# An antibody against a gamma-butyrobetaine hydroxylase-like domain

A phenylalanine on a strand, with a proline beside it and charged residues nearby, marks this binding site. The target is a gamma-butyrobetaine hydroxylase-like N-terminal domain-containing protein from an Acidobacteriota bacterium, and the binder is an antibody Fv. All structures and outcomes here come from computation, not experiment.

Target: MKPARIEIFPSGELGIVWEDGHESFYPGKDLRCQCRCALCVDEATGRKILDDARVPGDVRPARADPVGNYGINIAFSDGHSTGIYANRWLREHCPCGGPH

Starting antibody: VH: EVQLVESGGGLVQPGGSLRLSCAASGFTINRDMMHWVRQAPGKGLEWVASIFLRTGFTSYADSVKGRFTISADTSKNTAYLQMNSLRAEDTAVYYCARDLTVTTGDGVIQYGVGLDYWGQGTLVTVSS VL: DIQMTQSPSSLSASVGDRVTITCRASQSISDYLAWYQQKPGKAPKLLIYSASSLQSGVPSRFSGSRSGTDFTLTISSLQPEDFATYYCQQVYRLPWTFGQGTKVEIK

Numbering is sequential along each chain. Antibody positions are marked heavy or light, and other numbered residues belong to the target. Each variant is compared with the template, the best design up to that point.

## The Arg60 loop and the strand at Phe9

What does light Tyr32 to Phe do in CDR-L1?

Prediction: The variant ranks far higher and becomes the template. Tyrosine hydrogen-bonds to the Ala62 backbone, whereas phenylalanine packs against Arg60. Losing the hydroxyl may let the ring settle against the arginine's long side chain.

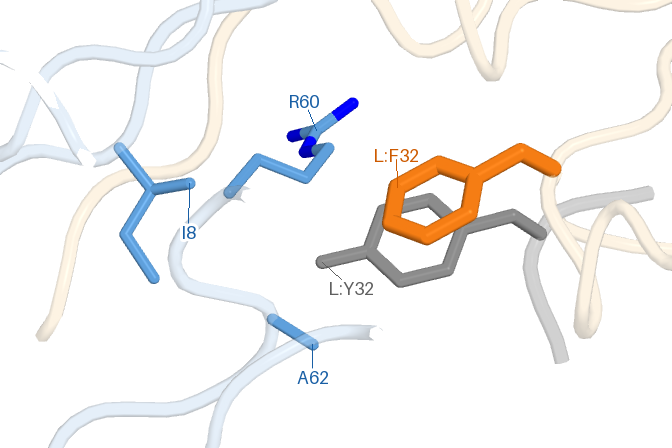
Light Tyr32 to Phe with Ile8, Arg60 and Ala62, the old side chain in gray, the new in orange and target residues in blue. Only one of the repeated predictions is pictured each time, with dashes for its possible hydrogen bonds; the text counts only contacts that most of the models share.

How does heavy Tyr111 to Gln fare in CDR-H3?

Prediction: Binding is much less likely, by the model. Glutamine keeps the hydrogen bonds to Glu7 and the Ile8 backbone and still touches Phe9. It no longer packs against Glu7, and although heavy Ile109 now does, that seems a poor substitute for the ring.

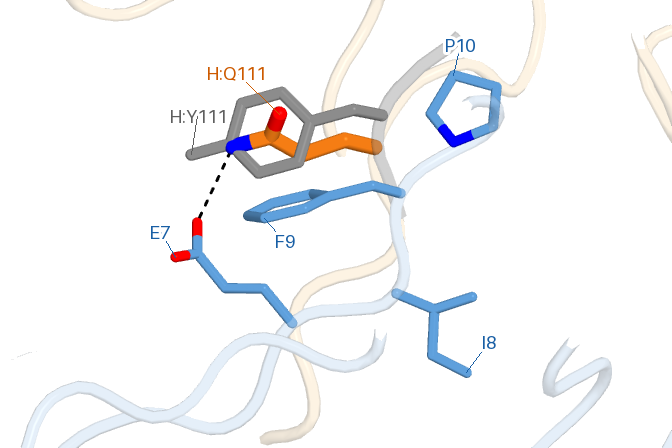
Heavy Tyr111 to Gln with Glu7, Ile8, Phe9 and Pro10.

What follows from light Phe32 to Asp?

Prediction: The mutation is predicted to diminish binding. A salt bridge replaces the packing against Arg60, and light Tyr92 stops packing against Ser77. An exposed ion pair competes with water, so it may be worth less than the nonpolar contact.

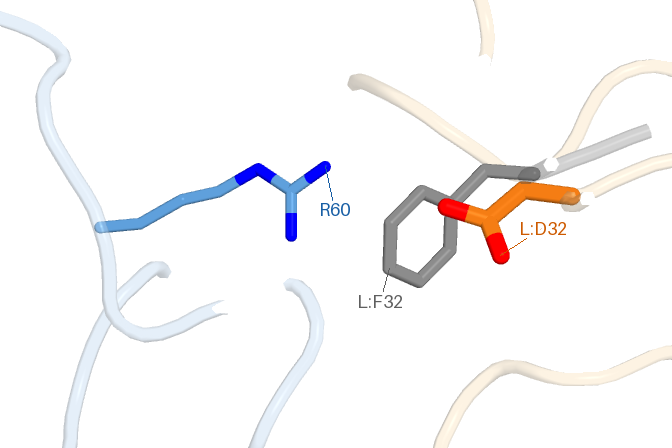
Light Phe32 to Asp with Arg60.

And light Phe32 to Gln?

Prediction: This variant ranks far lower. Glutamine holds no lasting contact with the target, offering Arg60 neither a ring nor an opposite charge.

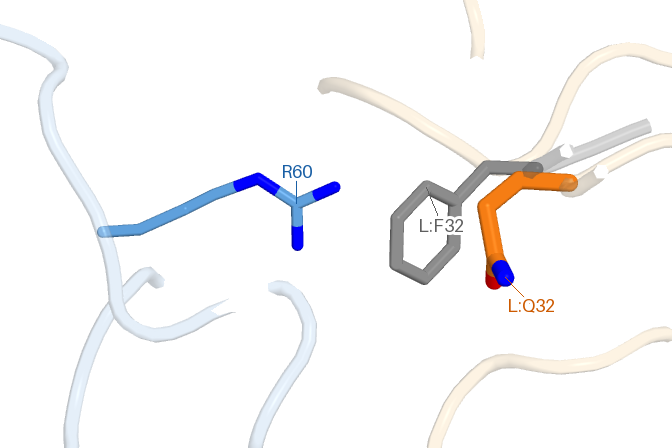
Light Phe32 to Gln with Arg60.

What happens with light Arg93 to Gly in CDR-L3?

Prediction: Predicted binding is weaker. Arginine lies against Asp58 and forms a salt bridge with it, and glycine does neither. Light Gln27 and light Tyr92 gain hydrogen bonds to Asp58, apparently too little to compensate.

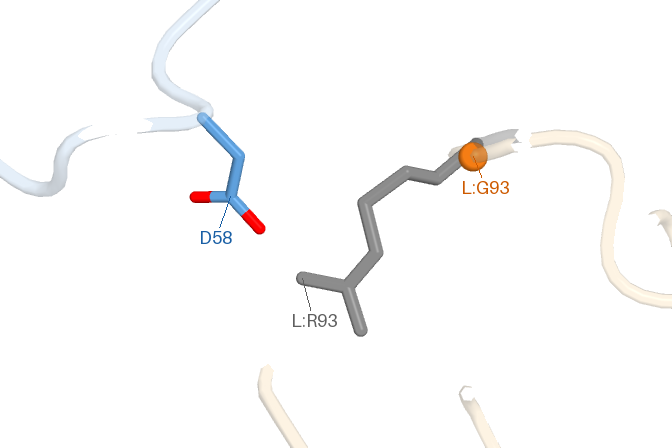
Light Arg93 to Gly with Asp58.

## The heavy loops around Phe9 and Pro10

How does heavy Phe52 to Arg compare in CDR-H2?

Prediction: It ranks lower. Both side chains pack against Phe9, so the contacts leave the drop unexplained. A positive charge with no partner, close to heavy Arg54, is one possible cost.

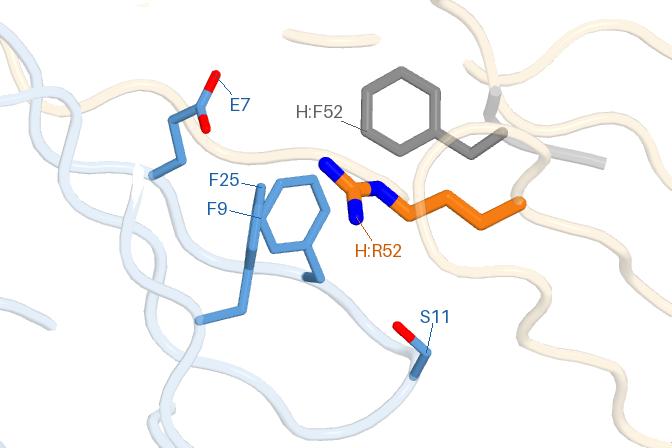
Heavy Phe52 to Arg with Glu7, Phe9, Ser11 and Phe25.

What about heavy Tyr111 to Val?

Prediction: The variant is far less likely to bind, by the model. Valine keeps the backbone bond to Ile8 and packs against Phe9 and Pro10, but loses both contacts with Glu7. Elsewhere, heavy Ile109 meets Glu7 and heavy Arg31 pairs with Glu23. Glutamine and valine both lack tyrosine's packing across Glu7 and Phe9 together, which suggests that the broad ring matters.

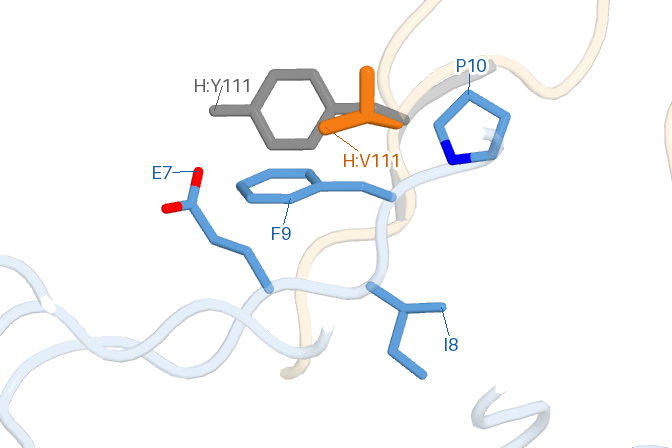
Heavy Tyr111 to Val with Glu7, Ile8, Phe9 and Pro10.

Where does heavy Phe52 to Asp rank?

Prediction: It is about level with the template, which stays. Aspartate only grazes Phe9, while heavy Gln110 gains a hydrogen bond to the Ala62 backbone. Either the lost packing matters little or the new bond offsets it.

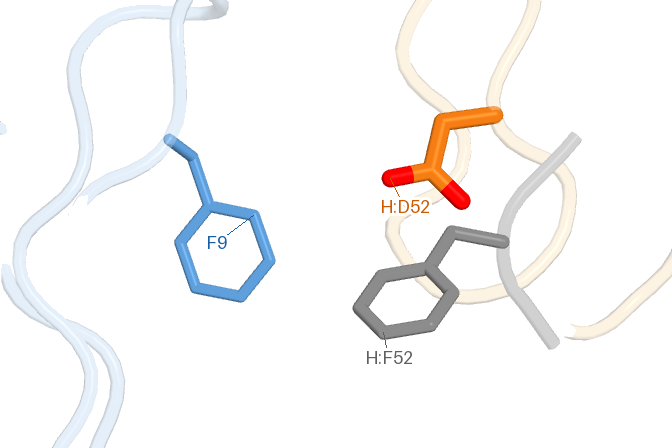
Heavy Phe52 to Asp with Phe9.

What does heavy Gly112 to Val do in CDR-H3?

Prediction: Predicted binding is much weaker. Glycine just brushes Pro10, and with valine the model cannot place the antibody reliably. Crowding or backbone strain is plausible, but there are no dependable contacts to check.

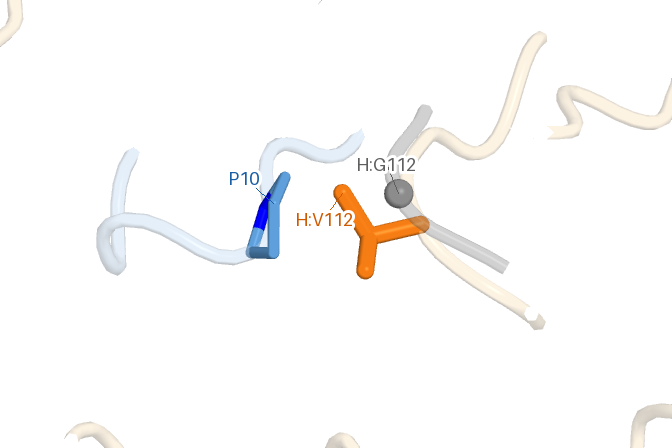
Heavy Gly112 to Val with Pro10.

How does heavy Val108 to Leu fare in the same loop?

Prediction: It ranks far lower. Valine nestles against Ile6, Ile8 and Ala64, whereas the leucine variant yields no trustworthy arrangement of the complex. Both are hydrophobic, so leucine's extra length or different branching may be the problem.

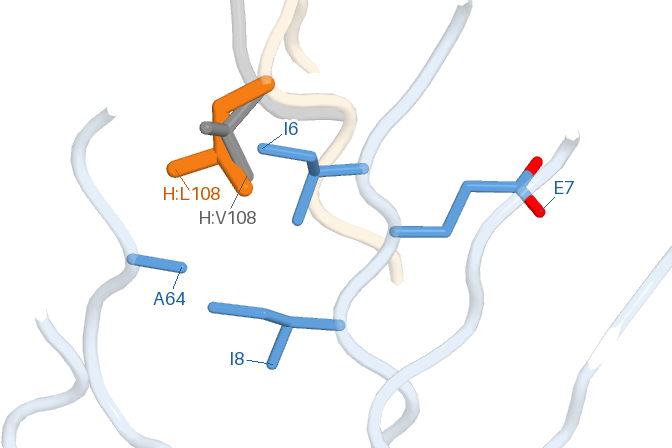
Heavy Val108 to Leu with Ile6, Glu7, Ile8 and Ala64.

What comes of heavy Thr55 to Arg in CDR-H2?

Prediction: The mutation is predicted to boost binding, and this variant becomes the template. Threonine touches only Phe25. Arginine packs against both Phe9 and Phe25 and forms a salt bridge with Glu13, so its length and charge both appear useful. Hydrogen bonds also appear from heavy Gln110 to Ala62 and from light Gln27 and light Tyr92 to Asp58, and these may contribute.

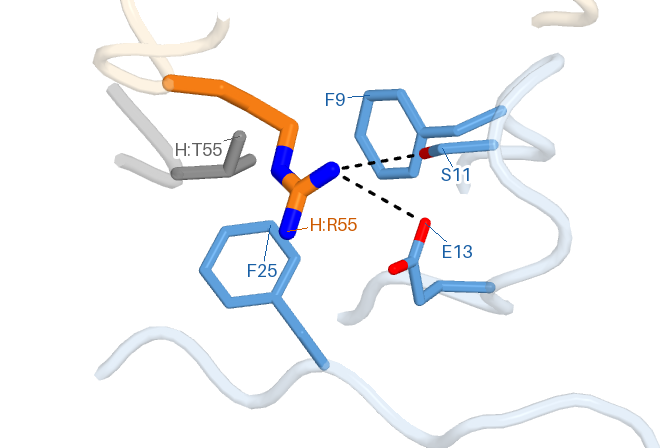
Heavy Thr55 to Arg with Phe9, Ser11, Glu13 and Phe25.

What does heavy Gly112 to Val do on this template?

Prediction: Binding is less likely, by the model. Valine now packs against Pro10, which glycine hardly reaches, but heavy Gln110 loses its bond to the Ala62 backbone. The drop on both templates suggests that the loop needs glycine's small size or flexibility.

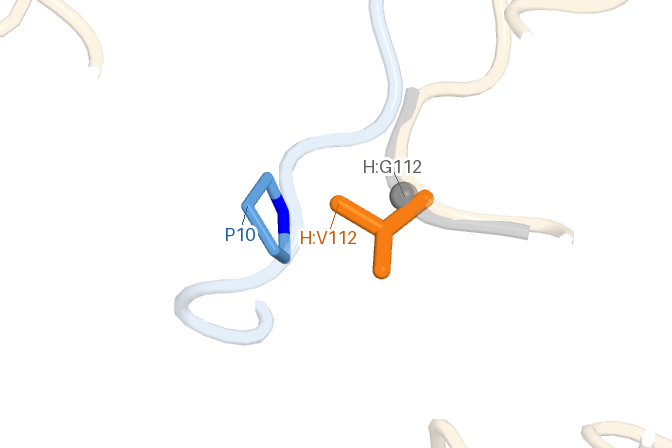
Heavy Gly112 to Val with Pro10, on the template carrying heavy Arg55.

## The flanks at Asp58 and Glu7

What is the effect of light Tyr92 to Asp in CDR-L3?

Prediction: Predicted binding is weaker. Tyrosine packs against Asp58, Arg60 and Ser77 and hydrogen-bonds to all three. Aspartate keeps only the bond from its backbone to Arg60, and light Gln27 also lets go of Asp58. A short acid probably covers too little surface and may repel Asp58.

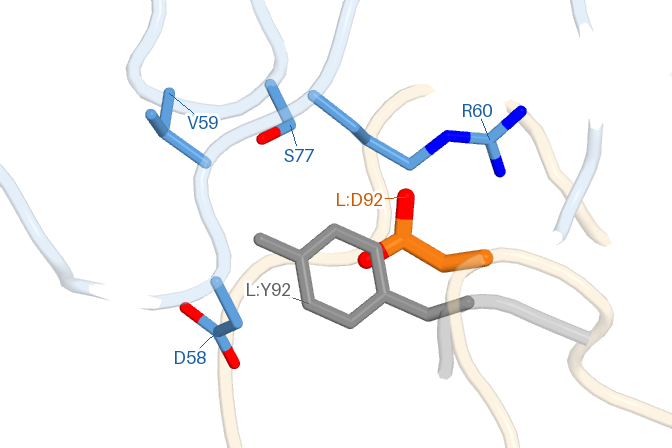
Light Tyr92 to Asp with Asp58, Val59, Arg60 and Ser77.

How does heavy Arg54 to Asn fare in CDR-H2?

Prediction: The ranking hardly moves, and the template is kept. Arginine forms salt bridges with Glu7 and Glu23 but sits near the like-charged Arg5. Asparagine makes no stable contact, and heavy Arg55 leaves Glu13 to pair with Glu7, itself nearing Arg5. The neighbor may be covering for the loss.

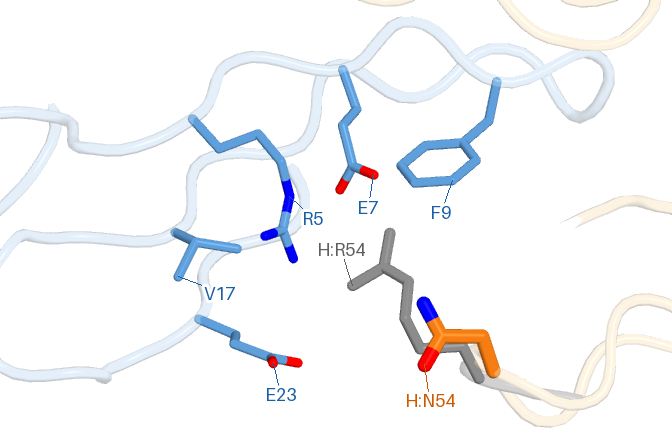
Heavy Arg54 to Asn with Arg5, Glu7, Phe9, Val17 and Glu23.

What about light Tyr92 to Phe?

Prediction: Predicted binding is essentially unchanged, so tyrosine stays. Phenylalanine loses the hydrogen bonds to Asp58 and Ser77 but keeps the packing and the backbone bond to Arg60. Set beside aspartate, this suggests that the ring counts for more than the hydroxyl.

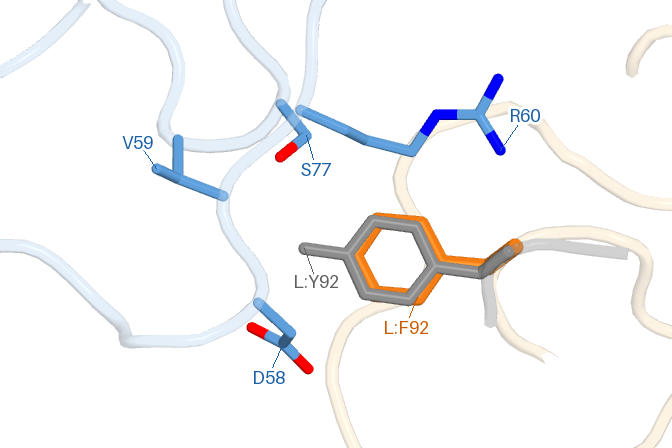
Light Tyr92 to Phe with Asp58, Val59, Arg60 and Ser77.

## The strand from Ala4 to Phe9

Where does heavy Phe52 to Leu rank?

Prediction: It ranks about the same and is not carried forward. Leucine packs against Phe9 as phenylalanine does. Given the aspartate result too, an aromatic ring seems unnecessary here.

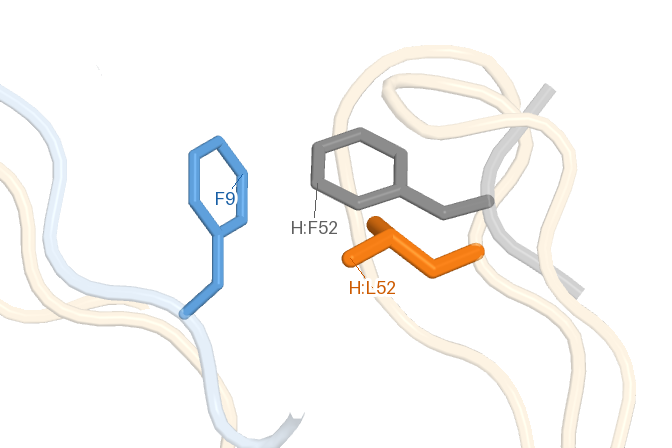
Heavy Phe52 to Leu with Phe9.

What does heavy Gly107 to Asp do in CDR-H3?

Prediction: The variant is more likely to bind, by the model, and becomes the template. Glycine scarcely meets Ile6, while aspartate forms a backbone-to-backbone hydrogen bond with it. Heavy Asp106 leaves Pro66 and the like-charged Asp65, and heavy Val108 stops packing against Ile8. The gain may come from a shifted loop with longer strand pairing and less repulsion, since the new side chain shows no contact of its own.

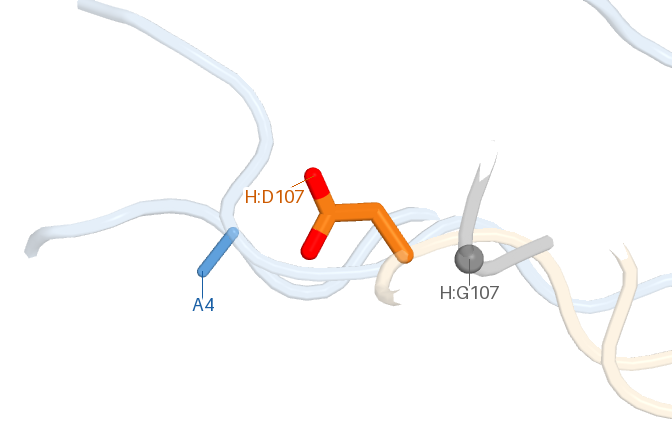
Heavy Gly107 to Asp with Ala4.

How does heavy Arg54 to Tyr compare?

Prediction: It is neither more nor less likely to bind, by the model, and the template stands. Tyrosine gives up the salt bridges to Glu7 and Glu23 but removes the like charge near Arg5. It hydrogen-bonds to Arg5 and Glu7 and packs against Glu7 and Phe9, while heavy Val108 gains contact with Ala64. As with asparagine, the positive charge appears dispensable.

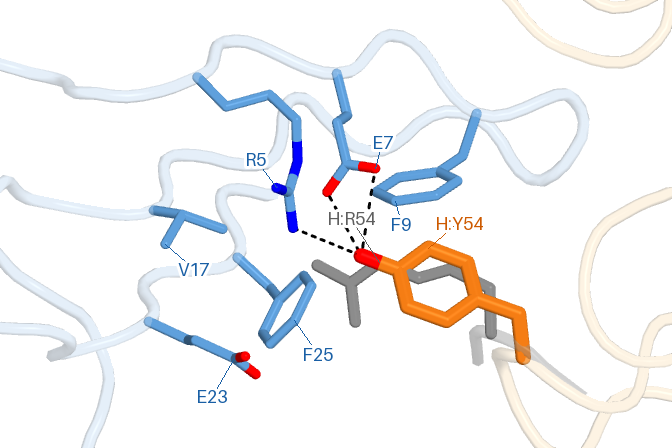
Heavy Arg54 to Tyr with Arg5, Glu7, Phe9, Val17, Glu23 and Phe25.

## The whole interface

The best design carries light Tyr32 to Phe, heavy Thr55 to Arg and heavy Gly107 to Asp. It ranks far higher than the starting antibody, and the model is confident in its interface.

Final antibody: VH: EVQLVESGGGLVQPGGSLRLSCAASGFTINRDMMHWVRQAPGKGLEWVASIFLRRGFTSYADSVKGRFTISADTSKNTAYLQMNSLRAEDTAVYYCARDLTVTTGDDVIQYGVGLDYWGQGTLVTVSS VL: DIQMTQSPSSLSASVGDRVTITCRASQSISDFLAWYQQKPGKAPKLLIYSASSLQSGVPSRFSGSRSGTDFTLTISSLQPEDFATYYCQQVYRLPWTFGQGTKVEIK

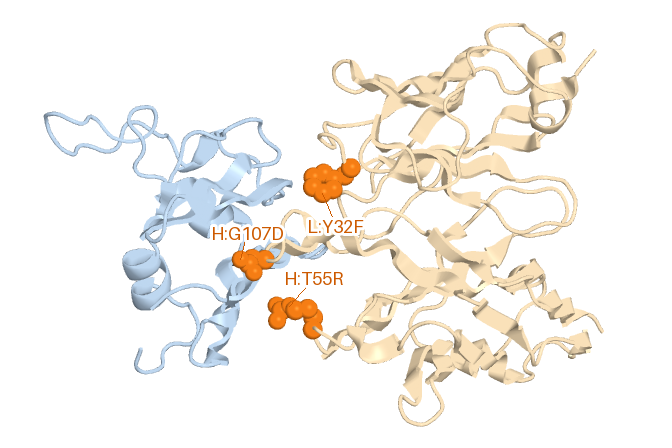
The final complex, with the target in pale blue, the antibody in pale orange and side chains that differ from the start as orange spheres.

The predictions favor a CDR-H3 that pairs with the target backbone at Ile6 and Ile8, through heavy Asp107, heavy Ile109 and heavy Tyr111. They favor a tyrosine ring at heavy 111 across Glu7 and Phe9, a compact valine at heavy 108 and glycine at heavy 112. At heavy 55, they prefer a long, positive side chain that spans Phe9 and Phe25 and reaches Glu13. Around Arg60, they favor phenylalanine at light 32, either tyrosine or phenylalanine at light 92, and arginine at light 93 to pair with Asp58.

Heavy 52 and heavy 54 are more tolerant, although arginine at heavy 52 ranks lower. The predictions argue against adding bulk at heavy 108 or heavy 112, and against trading the rings at light 32, light 92 or heavy 111 for smaller side chains, even ones that offer a salt bridge or keep a hydrogen bond.